Mutating an antibody Fv against Endonuclease I

The target was Endonuclease I: MTSRQQSRQATKKKRLQPQPTSKYKSKFEAAFADSLHKKKIKFTYETISIDYTISYSYRPDFILNDFYCETKGYFSSEDRRKHLVIKKTRPELDIRFCFQNSKTKLTKAKNSISYAKWCERHGFLYCDKFIPTEWYA

The starting Fv, with its heavy chain (HC) and light chain (LC) each numbered sequentially, was: VH: QVQLVQSGAEVKKPGASVKVSCKAFGYTFTNYYIHWVRQAPGQGLEWVGWIDPKSGETNYAQKFQGRVTMTRDTSISTAYMELSRLRSDDTAVYYCARRGPSSRTELYKVYWGQGTMVTVSS VL: DIQMTQSPSSVSASVGDRVTIACRASQSVEDELNWYQQRPGKAPQLLIYAAIFLASGVPSRFSGSGSGTDFTLTINSLQPEDFATYYCQQDVTSLWTFGGGTKLEIK

The predicted pose of the binder on its target:
Amino acid sequence: MTSRQQSRQATKKKRLQPQPTSKYKSKFEAAFADSLHKKKIKFTYETISIDYTISYSYRPDFILNDFYCETKGYFSSEDRRKHLVIKKTRPELDIRFCFQNSKTKLTKAKNSISYAKWCERHGFLYCDKFIPTEWYA
Amino acid sequence: QVQLVQSGAEVKKPGASVKVSCKAFGYTFTNYYIHWVRQAPGQGLEWVGWIDPKSGETNYAQKFQGRVTMTRDTSISTAYMELSRLRSDDTAVYYCARRGPSSRTELYKVYWGQGTMVTVSS
Amino acid sequence: DIQMTQSPSSVSASVGDRVTIACRASQSVEDELNWYQQRPGKAPQLLIYAAIFLASGVPSRFSGSGSGTDFTLTINSLQPEDFATYYCQQDVTSLWTFGGGTKLEIK
């Protein structure tokens, strides 16, 4: 597991103009590095990654004998990302989707894929409106 | 194991046609699109199109419309890409690729063929 | 159609450095953005799918970030085997669109 994206969010900085001649991400970081150099303090800059975790719990909408079923009218990018995390960390869980309309497009782009195509791409079973008989027979 | 095995290198003259094959192993051929991607020497990746092996439906990049034909033979799990009216700037390695997991529990993957060098020269 | 702009076109870095590579889409691709590594003479290999998820077998020094139009691939603590060309690719439509690539050279 990893929540490496969470460590990036911890800075919560206002967007600053990049310094084109500096490896540092801000004027303040560059000035701080200069101050360390002037004081002859040894350092490195962004040379390591430290993994940390944040635990989340998932509560399925419907719990059936052999699988979990999520009902979705709007299947957001946050929902999609959550379910990819669950699939990566808990691949044994059988989570299926029931959409109001699985042909709903992900974006406004010409030929955008649908919720259905996204499910097929990422290995999720899905249905529209009602559970098909082959899922519980 | 999922594997895509392509036909061997081809040398062609300008104006000719070339047909590259891509044989699929280790999965149900008709369940996944086959994408074709090419790469000219020293250049980046360029999408050519896809074929749905189940229906035979195709979709081609605008640049190749009218010159490319993608087909398949489901009895031998093989996809084909034919490029006609060849020019010297069609010299490239041509790849086939399949995307998506092979099972419910597998994470997303992309499988590539080994590539087929097509050289177009006088 | 969606254009993918990748920068820089090449970068030189030393073993142990941190490198970032940017990819910008001309319109939203949501999270359907992949990163590939291609070593000389080899087919591309998937590194990152859906913007942030490491493909199987990819070392944790690789990470992806972004959503919508702006995406970043980060390589922490560069290793000699990371010498390769990196491509972003959108897959939110029925078409594939690749960025122009970034050649990473190890000093």

All structures and effects on binding described here were predicted by computation, and none was measured.

Bearing the LC F53E mutation, the Fv was predicted to bind far less strongly than the starting design, which served as the template. In CDR-L2, LC F53 had rested against target R81, L84 and V85, whereas the variant could not be placed reliably on the target. Glutamate might seem a good partner for the arginine, but the leucine and valine probably needed a nonpolar neighbour. The mutation was discarded.

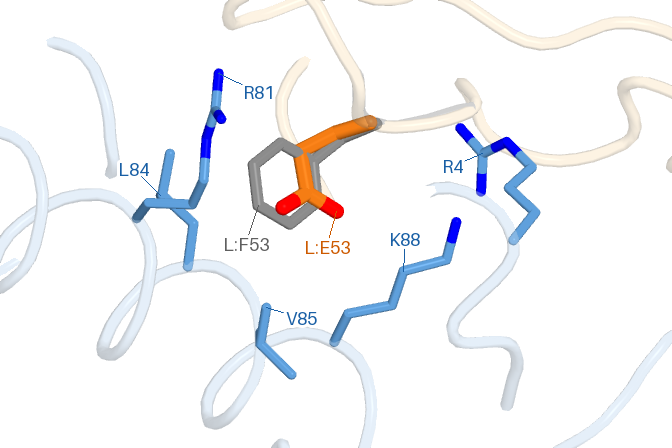
LC F53E laid onto the template's pose near target R81, L84 and V85, with the old side chain gray, the new one orange and target residues blue. Each close-up shows one of several predicted models, with close polar atoms joined by dashes; the description keeps to bonds found in a majority of the models.

The HC R104P variant was expected to bind about as well as the template. This CDR-H3 arginine had packed against target D94, formed a salt bridge with it and hydrogen-bonded to the backbone of target L93. Proline kept only the hydrogen bond from its own backbone to target K87, suggesting that the arginine side chain added little overall. The template was unchanged.

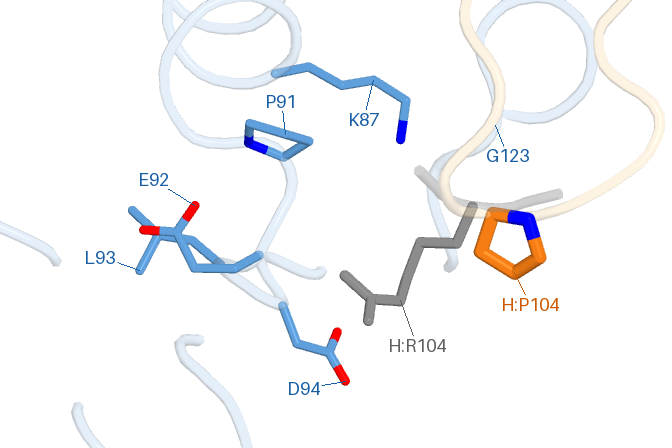
HC R104P beside target K87, L93 and D94.

LC T93M rendered the Fv far less potent in predicted binding and was rejected. The CDR-L3 threonine had lain against target N111, while its neighbours LC V92 and S94 paired backbone to backbone with target I113 and N111. No dependable binding mode emerged with methionine, whose longer, unbranched side chain may have upset this close fit.

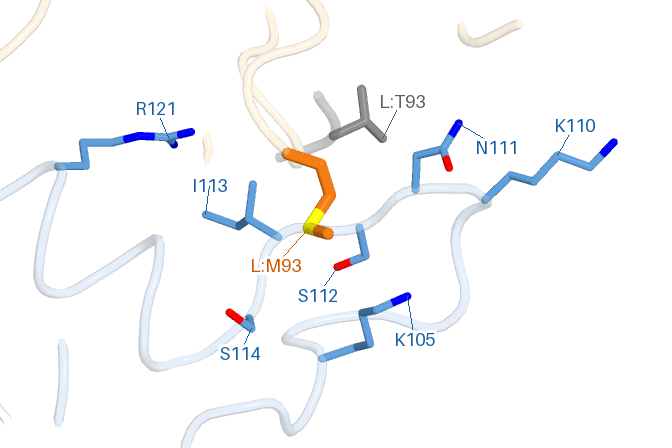
LC T93M laid onto the template's pose near target N111, S112 and I113.

Applied to the same template, LC D91L was predicted to be highly detrimental to binding. The CDR-L3 aspartate had held target R121 through a salt bridge, packing and a backbone hydrogen bond. With leucine, the arrangement of the complex became uncertain. Leucine has a similar branched shape but no charge, so losing the ion pair was a likely cause. The aspartate stayed.

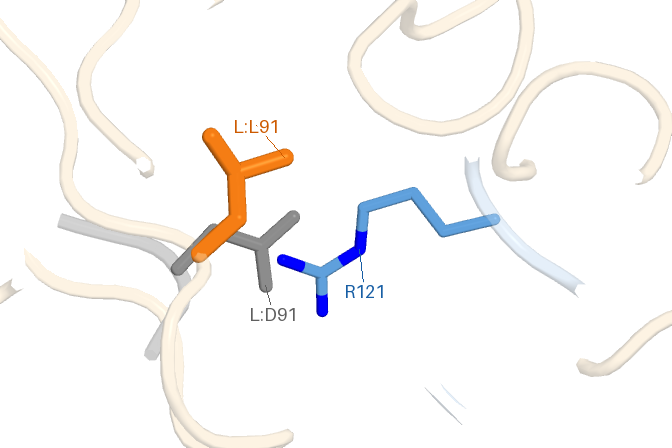
LC D91L laid onto the template's pose beside target R121.

With the LC F53Y mutation, the Fv was computed to bind much less strongly. Although tyrosine preserved the ring that had covered target R81, L84 and V85, the variant found no convincing position on the target and was dropped. Together with the glutamate result, this suggested a snug, nonpolar site with little tolerance even for an added hydroxyl.

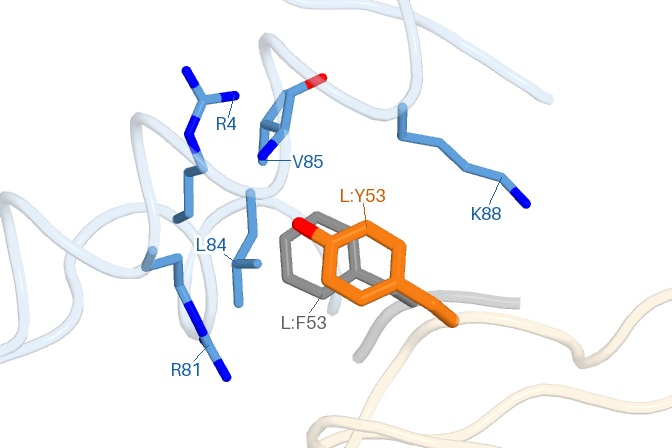
LC F53Y beside target R81, L84 and V85.

The HC L107H variant was predicted to bind about as tightly as the template. Leucine in CDR-H3 had leaned on target K87 and K88, while histidine reached only K88. Packing against K87 therefore seemed dispensable here, but the mutation offered no gain and was not kept.

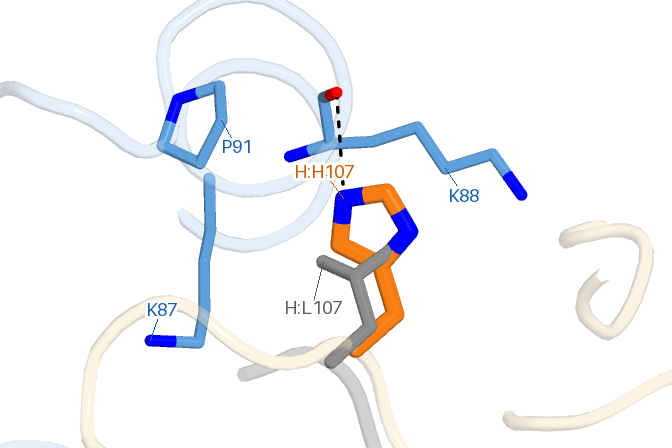
HC L107H near target K87, K88 and P91.

HC Y33P made the Fv a more potent binder in the predictions, and this variant became the template. The CDR-H1 tyrosine had only grazed target K117, and proline made no persistent contact, so the contacts did not explain the gain. Proline restricts the backbone and may have influenced the shape of the loop.

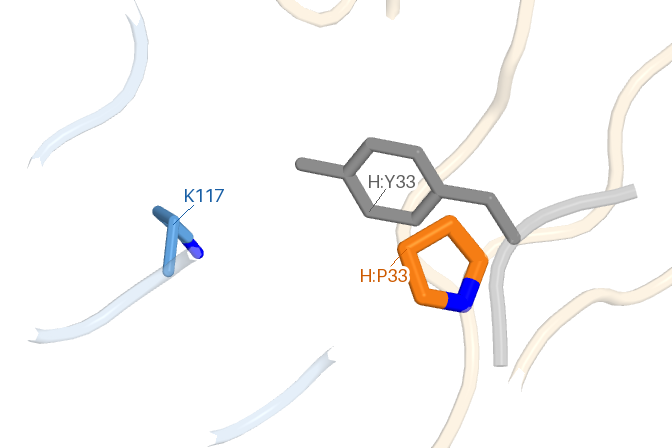
HC Y33P near target K117.

On this new template, LC D31N was predicted to be roughly neutral and was not adopted. The CDR-L1 aspartate had formed a salt bridge with target R81, whereas asparagine hydrogen-bonded to R81 and to the backbone of target S77. Nearby, LC E30 gained packing on S77, and LC E32 gained a salt bridge with target R80 and contact with L106 while losing its hydrogen bond to W118. These gains and losses apparently balanced.

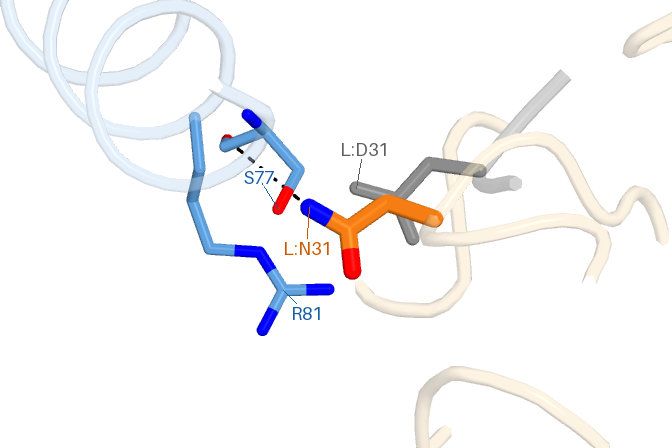
LC D31N beside target S77 and R81.

Carrying LC E32Y, the Fv was predicted to bind far less strongly. This CDR-L1 glutamate had formed a salt bridge with target R121 and hydrogen bonds with target W118 and H122. The tyrosine variant yielded no trustworthy complex and was set aside. A bulky, neutral ring probably could not replace a carboxylate among these arginines, although the effects of size and charge were not separated.

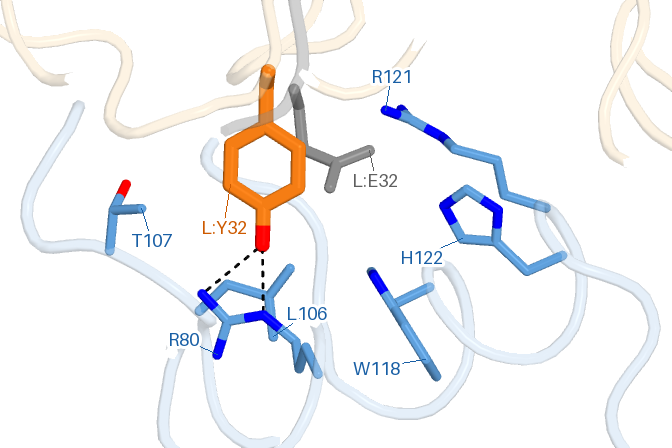
LC E32Y among target R80, W118, R121 and H122.

The HC V110I variant was expected to bind more tightly than the template, and the mutation was carried forward alongside HC Y33P. Neither valine nor isoleucine at this CDR-H3 position touched the target consistently, leaving the gain without a direct explanation. The extra carbon may have improved packing within the Fv.

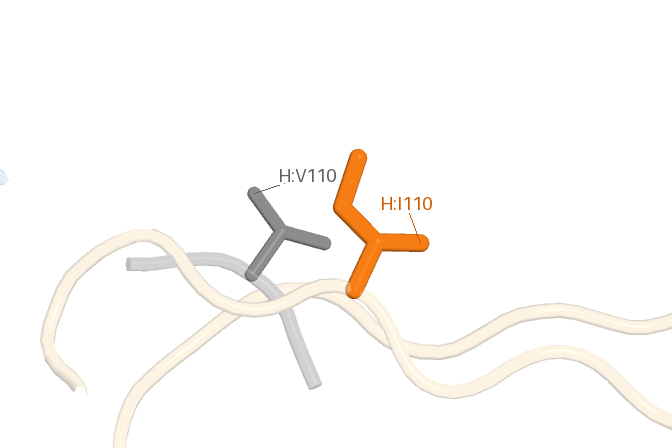
HC V110I, with no target residue close enough to be drawn.

HC R99E rendered the Fv more potent in computed binding and joined the template. The CDR-H3 arginine had sat near the like charge of target R121 in the starting design, and it made no lasting contact in the current template. Glutamate formed a salt bridge with R121, a plausible source of the gain.

The light chain's contacts also shifted. LC E30 gained packing on target S77, and LC E32 exchanged its hydrogen bonds with target W118 and H122 for a salt bridge with R80 and contact with L106. Framework residue LC G66 lost its backbone hydrogen bond to target R81.

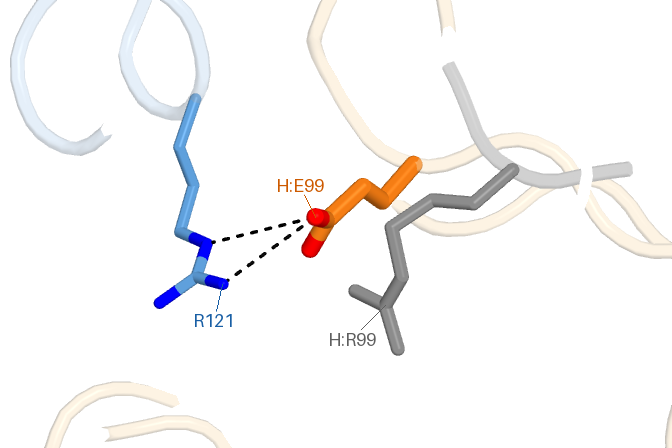
HC R99E beside target R121.

Applied to the updated template, HC R104W was predicted to be about neutral for binding. Tryptophan gave up the salt bridge with target D94 but spread across target E92, L93 and D94, and the backbone hydrogen bond to K87 survived. As with proline, the identity of the side chain seemed to matter little, and arginine was retained.

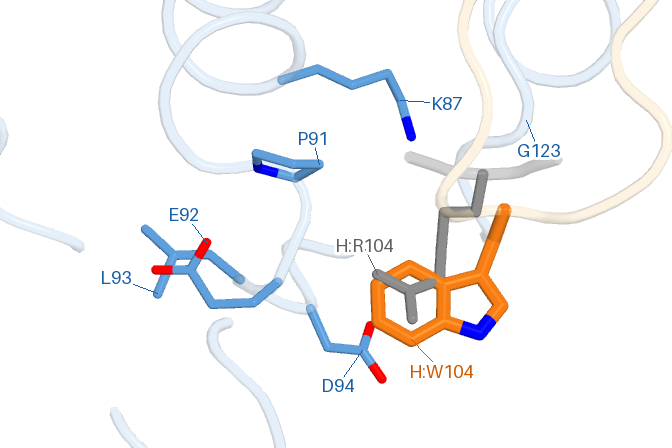
HC R104W near target K87, E92, L93 and D94.

Bearing LC S94T, the Fv was modelled as binding with essentially unchanged strength. Serine and threonine made the same backbone-to-backbone hydrogen bond from CDR-L3 to target N111. An interaction carried by the main chain was presumably indifferent to the added methyl group. The template kept serine.

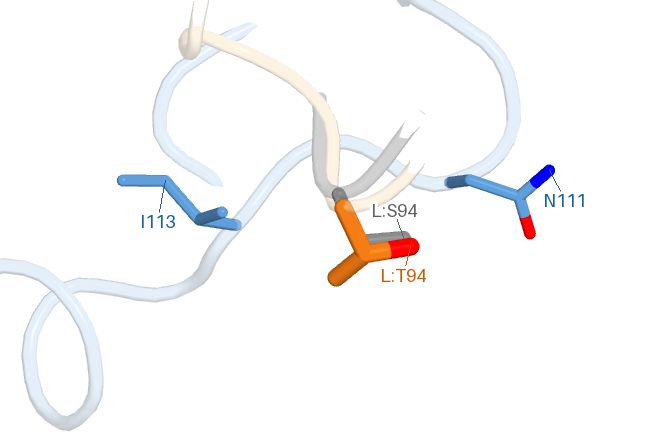
LC S94T beside target N111 and I113.

The HC R104P variant, made this time from the current template, was again expected to bind about equally well. Proline lost the packing and salt bridge with target D94 but preserved the backbone hydrogen bond to K87. This supported the view that the main chain mattered more than the side chain here. The mutation was not taken up.

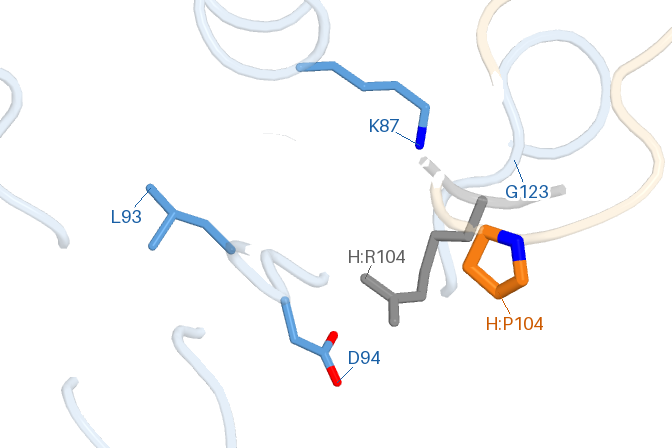
HC R104P near target K87, L93, D94 and G123.

HC L107Y left the Fv neither clearly more nor less potent in predicted binding. Like leucine, tyrosine lay against target K87 and K88, and it added a hydrogen bond to the K88 backbone. That bond may merely have replaced one with water. As with histidine, the position appeared tolerant, and leucine remained.

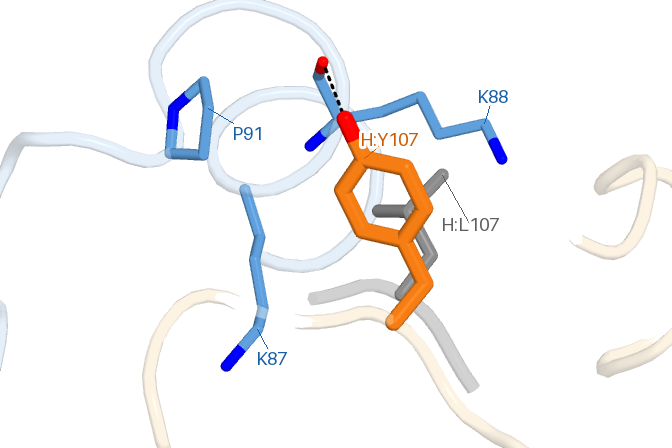
HC L107Y near target K87, K88 and P91.

The best design combined HC Y33P, R99E and V110I and was predicted to bind far more strongly than the starting Fv, in a confidently modelled complex. Its sequence was: VH: QVQLVQSGAEVKKPGASVKVSCKAFGYTFTNYPIHWVRQAPGQGLEWVGWIDPKSGETNYAQKFQGRVTMTRDTSISTAYMELSRLRSDDTAVYYCAREGPSSRTELYKIYWGQGTMVTVSS VL: DIQMTQSPSSVSASVGDRVTIACRASQSVEDELNWYQQRPGKAPQLLIYAAIFLASGVPSRFSGSGSGTDFTLTINSLQPEDFATYYCQQDVTSLWTFGGGTKLEIK

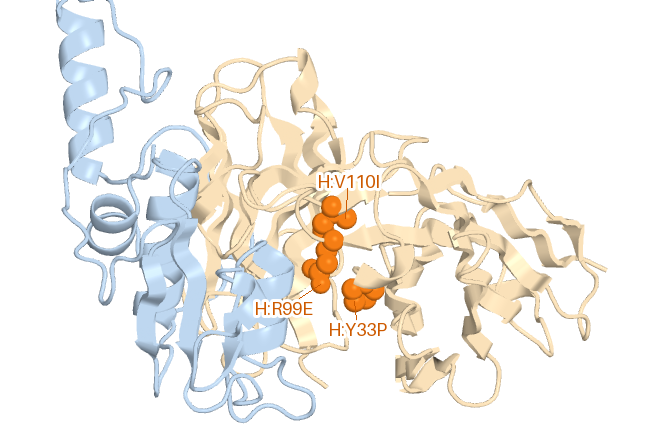
The whole final complex, with the target pale blue, the Fv pale orange and the side chains that differ from the start as orange spheres.

Overall, the predictions favored acidic side chains facing the target's helical arginines. HC E99, LC D91 and LC E32 converged on target R121, while LC E30 and E32 paired with target R80. Opposite target R81, either aspartate or asparagine served at LC 31. The predictions also favored phenylalanine at LC 53 against target R81, L84 and V85, and a compact threonine at LC 93, where CDR-L3 ran along the backbone of target N111 to I113. Away from steady contact, proline at HC 33 and isoleucine at HC 110 were preferred for reasons that remained unclear.

HC 104, HC 107 and LC 94 tolerated the replacements tried, but extra contacts at the heavy-chain pair brought no predicted benefit. The changes to avoid, according to the predictions, were uncharged, bulkier residues at LC 32 or LC 91, a charge or hydroxyl at LC 53, and a long side chain such as methionine at LC 93.